Engineer: The target is a YmgB/AriR family biofilm development regulator from Pantoea, possibly just one domain of it: MAITHPTEAQIDTYIKSIDPLYVKAKAVIIKVENDLWLSNNMISNKEIIEELVAMLESEKEPHLLDTYRMALQMILDQTPDDVYQ

The starting antibody Fv has these heavy and light chains: VH: QVQLQESGPGLVKPSETLSLTCTVSGYSILGRHLWGWIRQPPGKGLEWIGSIFYRVTLGYNPSLKTRVTISVDTSKNQFSLKLSSVTAADTAVYYCARIRSGGGGGGGGGNRWFDIWGQGTMVTVSS VL: QSALTQPPSASGSPGQSVTISCTGTSSNIGGYNRVSWYQQHPGKAPKLMIYEVSKRASGVPDRFSGSKSGNTASLTVSGLQAEDEADYYCSSYVPLKGTVFGGGTKLTVL

Modelled complex:
């Protein structure tokens, strides 16, 4: 393969892809997206964030809370804070 | 003119719970920014403790996670820190801060930085 | 215990330039614009100087500049003034670990 080193971005993407918490969190995001599409025929980061907050407020299991927090972090990382209004 | 002010007991006994509140004025904590706690032991560096978004906890420093609870009182525009089972190692100045987020560069997602800090409050853990 | 390594001290004379380094890894500095710099005078709260590697916070003079090369971020203070004497901390946001800080650099103006 290429004789160059992978970029720092490629390394970070790979590390996240194998982290079990990131993998579970990604699955949560996909489920939330699918549920929103089926209910409203639209998907926005604002709606995903609102659903994840609701899930966090109702969940009591520690490992699910960690998963939902990671999911929320992932969506917030994709959305600069000056576009939430 | 956003301002953050820490409050709480300055002296906590070992094995008890440290409890602090950050009062935010000039900006709603239910707005679009994140909020967090940072501490600094005397003569030492800064350590991030945890952060919130809206009314929920977003994350904790892994080294402290088992002992940290962060909560929000939306009616008072406040957020709070509880650190359980304290020892002398938890003696520090505790700061609250506003956390901005941005898109970052590369393939790793966003960024976080602390753009507004409270003045800090010293908490001493002693018998 | 710091994931980001800073020299413990730096110094320069008034009018000179000083560069403070902050070295991490590909997972916390490398391919990301996630580095920030904070100035802390004795007895005071930290103040944001630089975010996203090279962007100056509001009110920060342009003699403060930031850069990154590989796994090392740098804060350069040019035209040193007496009031620049302070502790300087770098930080980076790390997706799986949150925000990490460097150990701090005490800058002395000679």
């Amino acid at each position: 393969m290429a004789i160059t080193h992978p970029t720092e971005a490629q390394i970070d993407t790979y590390i996240k892809s194998i982290d079990p918490l990131y993998v579970k969190a990604k699955a949560v995001i996909i489920k939330v997206e699918n549920d929103l599409w089926l209910s409203n025929n639209m998907i926005s980061n604002k709606e995903i964030i609102e659903e994840l907050v609701a899930m966090l407020e109702s969940e009591k299991e520690p490992h699910l809370l960690d998963t939902y927090r990671m999911a929320l972090q992932m969506i917030l990382d994709q959305t600069p804070d000056d576009v939430y209004q | 003119q956003v301002q953050l002010q820490e409050s709480g007991p300055g002296l906590v006994k070992p094995s008890e719970t440290l409890s602090l509140t950050c009062t935010v004025s000039g900006y709603s904590i239910l707005g679009r920014h994140l909020w967090g706690w940072i501490r600094q032991p005397p003569g030492k560096g800064l350590e991030w403790i945890g952060s919130i978004f809206y009314r929920v906890t977003l994350g904790y420093n892994p080294s402290l996670k088992t002992r940290v609870t962060i909560s929000v009182d939306t009616s008072k525009n406040q957020f709070s820190l509880k650190l359980s089972s304290v020892t002398a190692a938890d003696t520090a100045v505790y700061y609250c801060a506003r956390i901005r987020s941005g898109g970052g560069g590369g393939g790793g997602g966003g960024n976080r930085w602390f753009d507004i800090w409270g003045q800090g409050t010293m908490v001493t853990v002693s018998s | 215990q710091s994931a980001l390594t800073q020299p413990p001290s730096a110094s320069g004379s008034p009018g000179q330039s000083v560069t403070i380094s902050c070295t991490g890894t590909s997972s916390n500095i490398g391919g990301y614009n996630r580095v920030s710099w904070y100035q802390q005078h004795p007895g005071k709260a930290p103040k944001l100087m630089i975010y996203e590697v090279s962007k100056r916070a509001s009110g920060v003079p342009d003699r403060f500049s930031g850069s990154k090369s590989g796994n090392t971020a740098s804060l350069t203070v040019s035209g040193l003034q007496a009031e620049d004497e302070a502790d300087y901390y770098c930080s980076s946001y790390v997706p799986l670990k949150g925000t990490v800080f460097g150990g701090g650099t005490k800058l002395t103006v000679l």

Where does it sit?

Analyst: It lies across helices bearing V53, E57, L72, Q73, L76 and D77, and reaches the tail around D81 and Y84. Antibody residues are marked heavy or light, and all others are the target's. Numbering runs sequentially along each chain, following no antibody scheme. The structures, and every verdict on whether binding rises, falls or holds, come from computation rather than measurement.

Engineer: Each round modifies the best design so far, the reference. What does heavy S101→N do in CDR-H3?

Analyst: The modelled interaction gets stronger, and this becomes the reference. Serine already hydrogen-bonds to D81 through its backbone. Asparagine keeps that bonding, rests against D81 and adds hydrogen bonds to the backbone of L76 and T79. Its amide probably helps by reaching backbone groups left available where the helix ends.

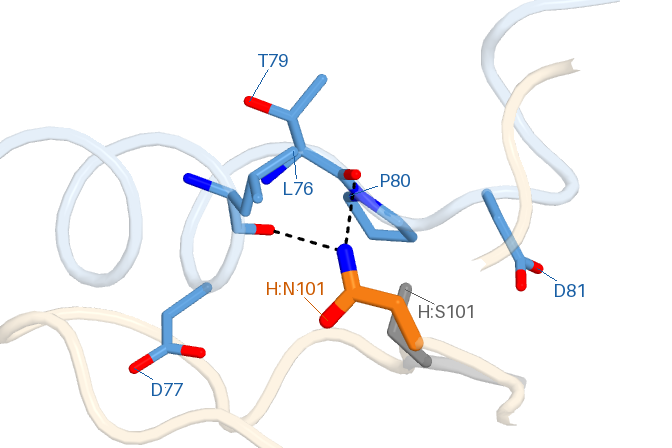
Heavy S101→N near L76, T79 and D81, with the old side chain gray, the new one orange and target residues blue. Dashes in these pictures mark polar contacts in a single prediction; the description keeps to bonds found in a majority of the models.

Engineer: And heavy V56→K, in CDR-H2?

Analyst: The modelled interaction gets much weaker. Valine nestles against V53, L56 and E57. Lysine loses V53 and forms no salt bridge with E57, while heavy F53 loses L72. A charge seems poorly suited to this largely hydrophobic patch.

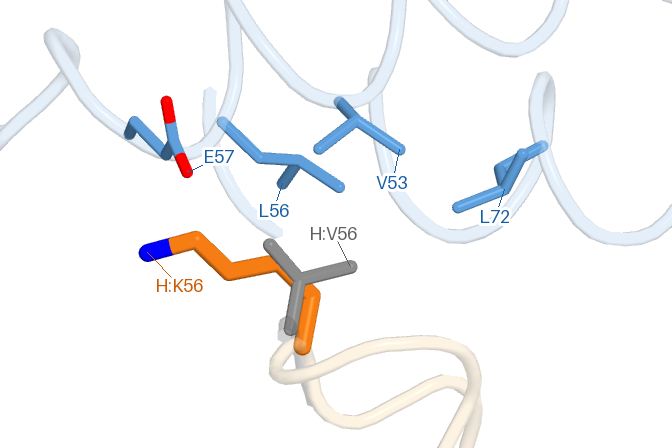
Heavy V56→K beside V53, L56, E57 and L72.

Engineer: What about heavy N101→Q/G110→A, both in CDR-H3?

Analyst: Together they weaken the modelled interaction, so asparagine and glycine stay. Glutamine preserves the hydrogen bonds and adds contact with L76. Alanine forms a backbone hydrogen bond with D77, which glycine only grazes. These contacts don't explain the decline, and neither substitution can be singled out.

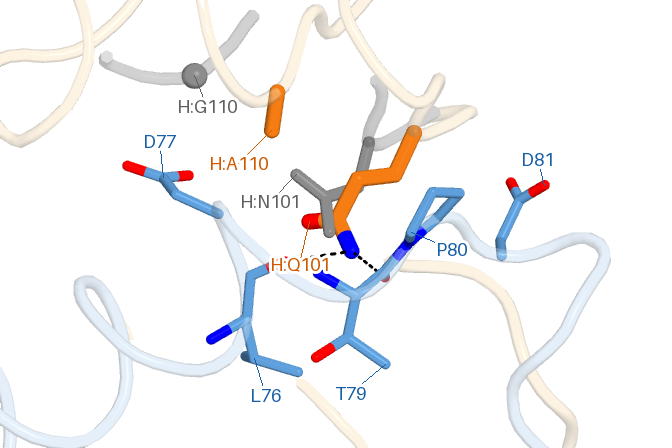
Heavy N101→Q/G110→A with L76, D77, T79 and D81.

Engineer: How does heavy Y54→R/light Y32→D fare, across CDR-H2 and CDR-L1?

Analyst: The pair makes the modelled interaction stronger and joins heavy N101 in the reference. Heavy Y54 lies against V53, whereas arginine forms a salt bridge with E50 and a hydrogen bond with Y84. Light Y32 hydrogen-bonds to the backbone of E8 and D12, while aspartate has no lasting contact. The pose shifts, bringing heavy V56 to L72, heavy G104 to D77 and heavy R112 to Q73. Pairing with E50 is a plausible benefit, but the two substitutions share the credit.

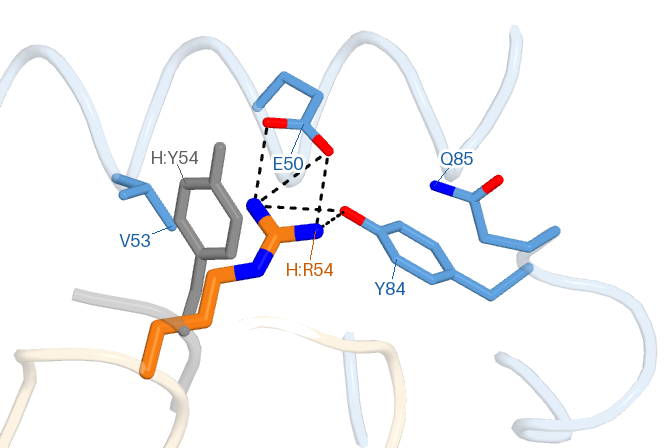
Heavy Y54→R among E50, V53, Y84 and Q85.

Engineer: What happens with heavy R112→I in CDR-H3?

Analyst: The modelled interaction weakens. Arginine supplies a salt bridge to D77 and a hydrogen bond to Q73. Isoleucine can make neither and finds no stable partner. Heavy L58 also loses its backbone bond to Q73, so arginine may help anchor this stretch of helix.

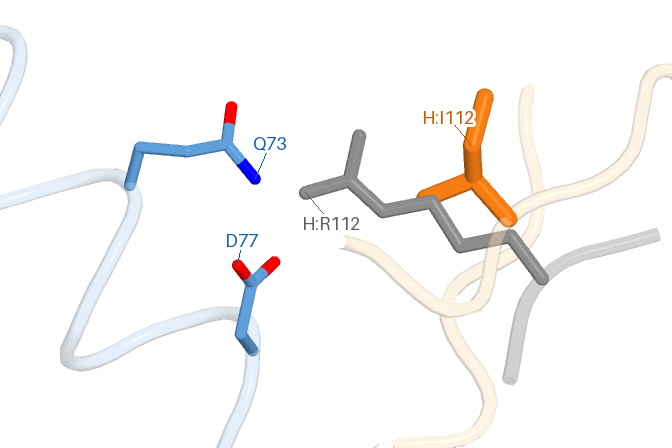
Heavy R112→I opposite Q73 and D77.

Engineer: And heavy I99→R, at the base of that loop?

Analyst: That gives a much weaker modelled interaction. Isoleucine only brushes D81, while arginine bonds to Q73 and D77. However, the pose shifts, heavy V56 leaves L72, and heavy L58 loses its bond to Q73. Since heavy R112 already serves Q73 and D77, another arginine may crowd the area or disturb the loop's base.

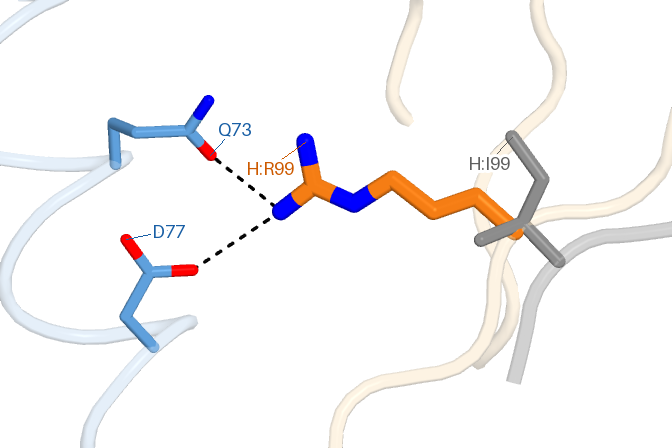
Heavy I99→R with Q73 and D77.

Engineer: Does heavy I99→K behave differently?

Analyst: The modelled interaction is weaker here too, though less drastically. Lysine makes no persistent target contact, heavy R54 loses its bond to Y84, and light T25 its bond to E8. Both positive replacements do worse, suggesting that isoleucine supports the loop's shape despite hardly meeting the target.

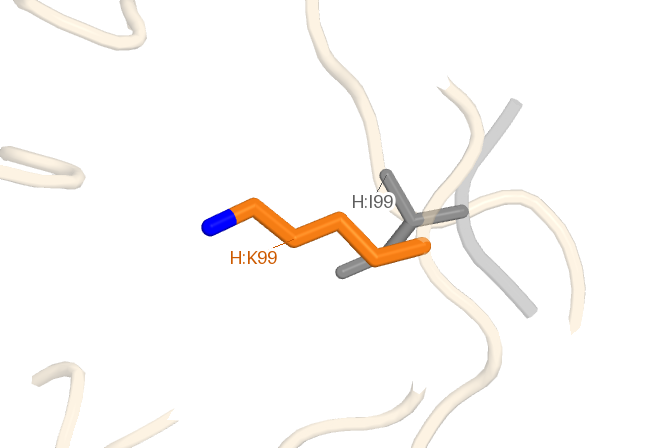
Heavy I99→K, with no target residue near enough to be drawn.

Engineer: What does heavy R112→F give?

Analyst: A weaker modelled interaction. The ring lies against D77 but replaces neither the salt bridge nor the Q73 hydrogen bond. Taken with the isoleucine result, this suggests that hydrophobic bulk cannot stand in for arginine's charge and hydrogen bonding.

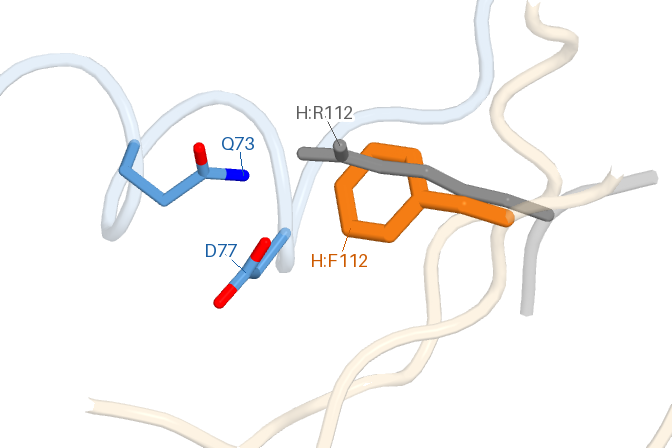
Heavy R112→F beside Q73 and D77.

Engineer: How about light D32→Y/L96→G, restoring the CDR-L1 tyrosine while changing CDR-L3?

Analyst: The modelled interaction gets weaker. Tyrosine gains a hydrogen bond to D12, but glycine gives up leucine's fit against Y22, M70, Q73 and M74. The pose moves, and heavy R54 loses its salt bridge to E50. Uncovering that mostly hydrophobic patch probably costs something, though the tyrosine may contribute too.

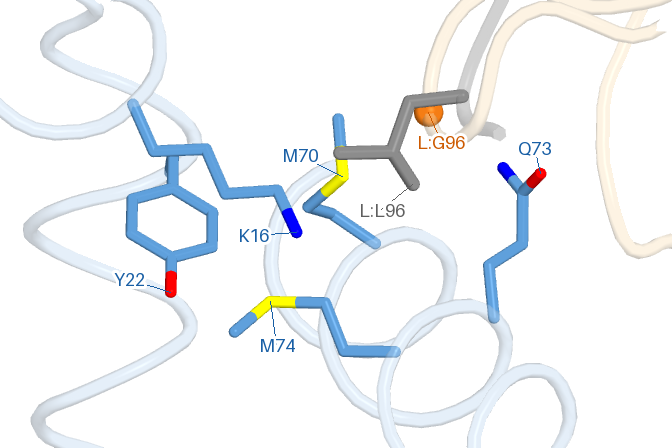
Light L96→G near Y22, M70, Q73 and M74.

Engineer: And heavy R55→L in CDR-H2?

Analyst: The modelled interaction is essentially unchanged, so the reference stands. Leucine only skims E57, giving up arginine's salt bridge, and heavy R54 loses its bond to Y84. The E57 bridge appears dispensable, perhaps because water competes well for those charges.

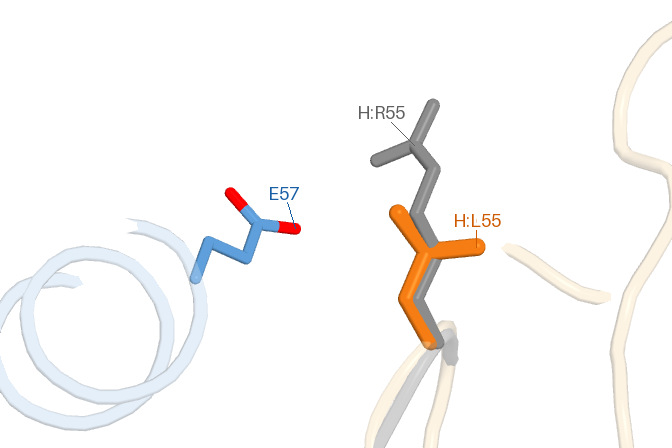
Heavy R55→L next to E57.

Engineer: What comes of heavy R100→Y/G103→Y in CDR-H3?

Analyst: The modelled interaction becomes much weaker. Heavy Y100 trades the D81 salt bridge for hydrogen bonds to the backbone of D81 and D82. Heavy Y103 lies against Q78 and P80, where glycine makes only glancing contact. Heavy R32 and R54 also lose contacts with Y84. Lost charge pairing and added bulk could both matter, and this round cannot separate them.

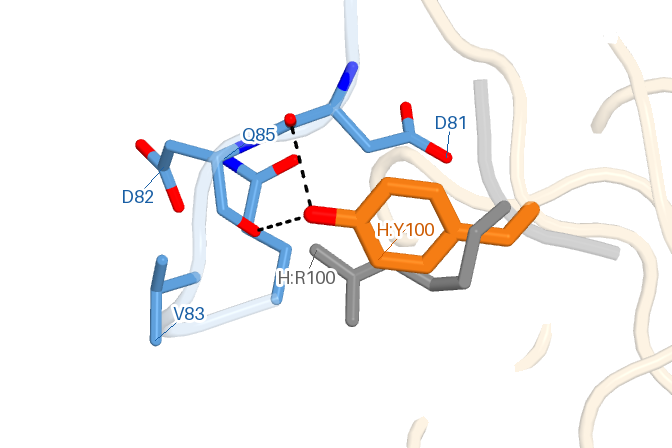
Heavy R100→Y with D81, D82, V83 and Q85.

Engineer: What about heavy F53→N in CDR-H2?

Analyst: It weakens the modelled interaction. Phenylalanine spans I49, V53, L76 and Y84, while asparagine retains only L76. A small polar group evidently covers this hydrophobic surface poorly, and a new salt bridge from heavy R55 to E50 doesn't make up for it.

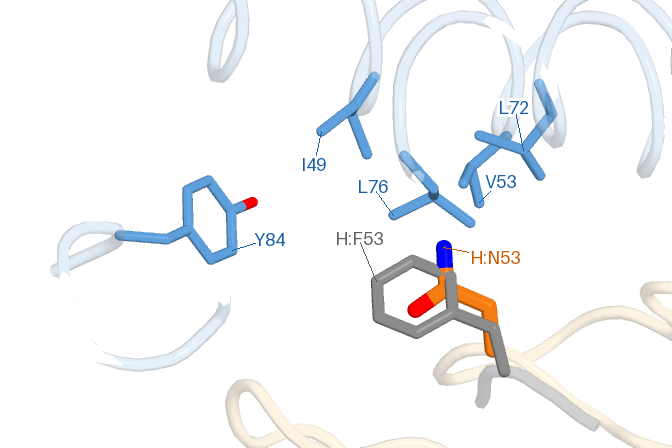
Heavy F53→N among I49, V53, L72, L76 and Y84.

Engineer: And heavy R32→I, in CDR-H1?

Analyst: The modelled interaction holds about level, and the reference is kept. Arginine leans against Y84 and Q85 without forming a salt bridge. Isoleucine does likewise and also meets D81, although heavy R54 loses its bond to Y84. Surface contact seems to matter more than charge here.

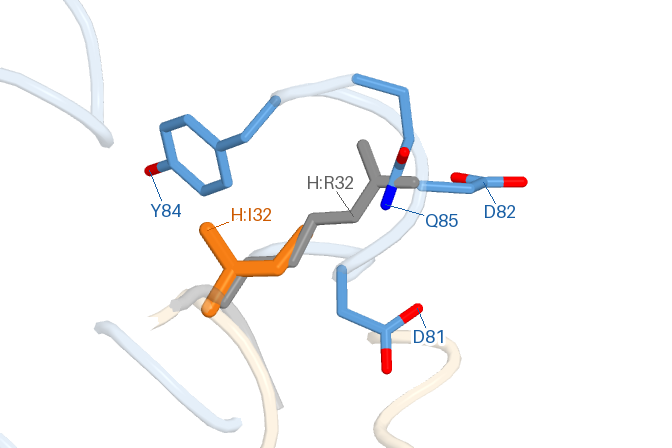
Heavy R32→I beside D81, Y84 and Q85.

Engineer: How does heavy G59→N/light S26→D do, in CDR-H2 and CDR-L1?

Analyst: There is no appreciable change in the modelled interaction, so neither is carried forward. Heavy N59, like glycine, scarcely reaches Q73. Light D26 keeps serine's hydrogen bonds to the backbone of E8 and A9 and adds one to T7. That gain may be offset by placing a negative charge near E8.

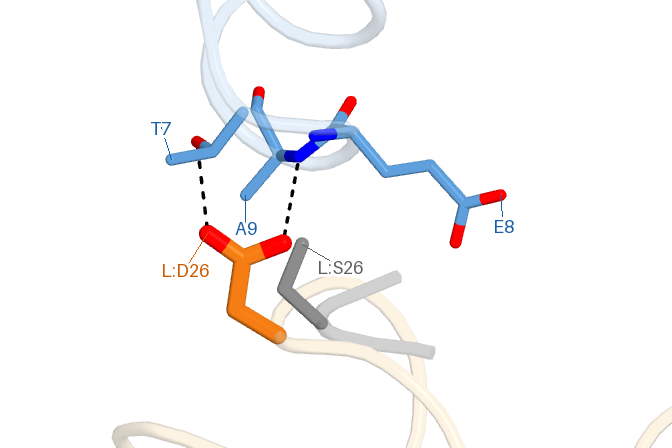
Light S26→D with T7, E8 and A9.

Engineer: What does heavy G103→Y do alone?

Analyst: The modelled interaction gets weaker. Tyrosine settles against P80, but heavy R32 loses Q85 and heavy V56 loses L72. The loop may need glycine's small size or flexibility beside D77 through P80. The decline is milder than with heavy R100→Y included, which suggests that replacing that arginine carries its own cost.

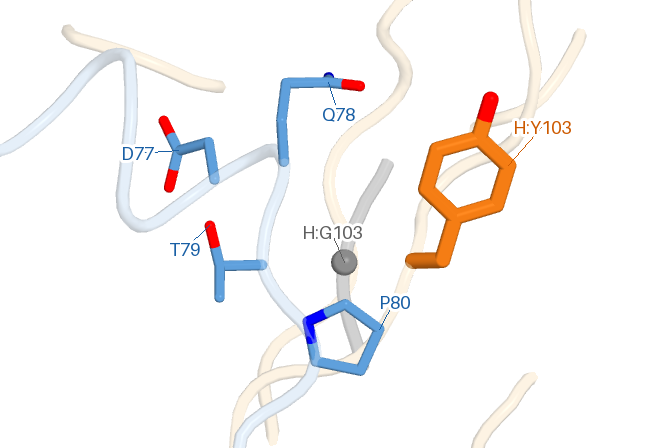
Heavy G103→Y beside D77, Q78, T79 and P80.

Engineer: And heavy V56→F/light S27→T, in CDR-H2 and CDR-L1?

Analyst: The modelled interaction stays about the same, as does the reference. Heavy F56 exchanges valine's L72 contact for V53 and E57 while keeping L56, and heavy F53 takes over L72. Light T27 stays against E8, A9 and D12 but loses serine's hydrogen bonds. The effects could cancel, but heavy position 56 seems to accept another hydrophobic residue more readily than it does lysine.

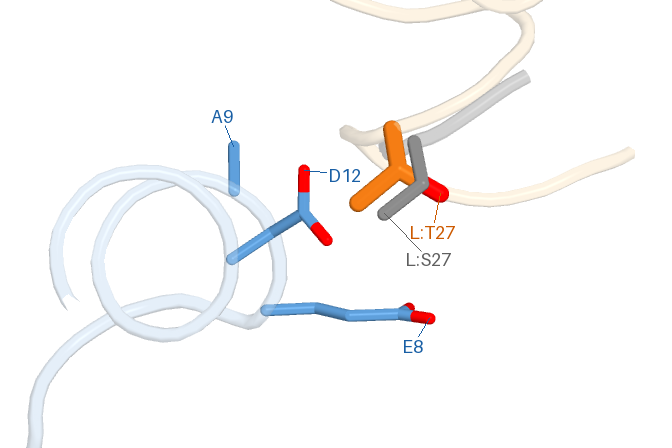
Light S27→T near E8, A9 and D12.

Engineer: What about heavy L58→Q/light S27→N, in those same loops?

Analyst: The result is a weaker modelled interaction. Glutamine keeps leucine's backbone bond to Q73 and its contact with L76, but loses L72. Light N27 merely touches D12, without serine's hydrogen bonds. Heavy R112 also loses its bond to Q73. Reduced hydrophobic contact is a plausible cause, though either substitution could be responsible.

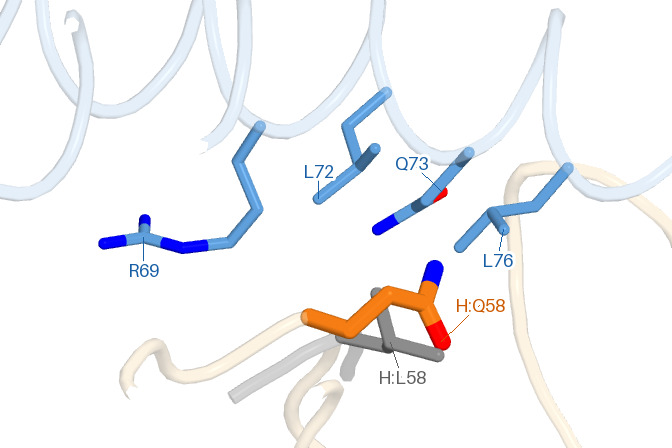
Heavy L58→Q with R69, L72, Q73 and L76.

Engineer: Which design comes out best overall?

Analyst: The one carrying heavy Y54→R/S101→N and light Y32→D. Its modelled interaction is much stronger than the starting antibody's, and the interface is predicted with confidence. Its sequence is: VH: QVQLQESGPGLVKPSETLSLTCTVSGYSILGRHLWGWIRQPPGKGLEWIGSIFRRVTLGYNPSLKTRVTISVDTSKNQFSLKLSSVTAADTAVYYCARIRNGGGGGGGGGNRWFDIWGQGTMVTVSS VL: QSALTQPPSASGSPGQSVTISCTGTSSNIGGDNRVSWYQQHPGKAPKLMIYEVSKRASGVPDRFSGSKSGNTASLTVSGLQAEDEADYYCSSYVPLKGTVFGGGTKLTVL

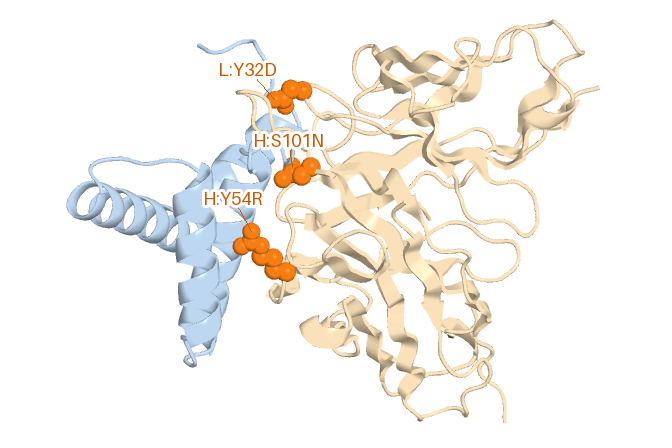
The final complex, with the target pale blue, the antibody pale orange and side chains differing from the start as orange spheres.

Engineer: So what does this target want from a binder?

Analyst: The predictions favor hydrophobic coverage combined with well-placed polar groups. An aromatic residue at heavy 53 covers I49, V53, L76 and Y84, with a hydrophobic neighbor at heavy 56. Leucines at heavy 58 and light 96 appear to suit the L72 and M70 patches, though that evidence comes from paired substitutions.

Among polar contacts, they favor asparagine at heavy 101 for the backbone of L76 and T79, and arginine at heavy 112 for Q73 and D77. Arginines at heavy 100, facing D81, and heavy 54, facing E50, have less direct support, the latter alongside light D32. Heavy 32 and 55 tolerate losing their charge.

The target's acidity does not make every positive charge welcome. The predictions argue against lysine at heavy 56, arginine or lysine in place of heavy I99, and a bulky ring in place of heavy G103. A new contact can come with a weaker modelled interaction, especially when existing ones are disturbed.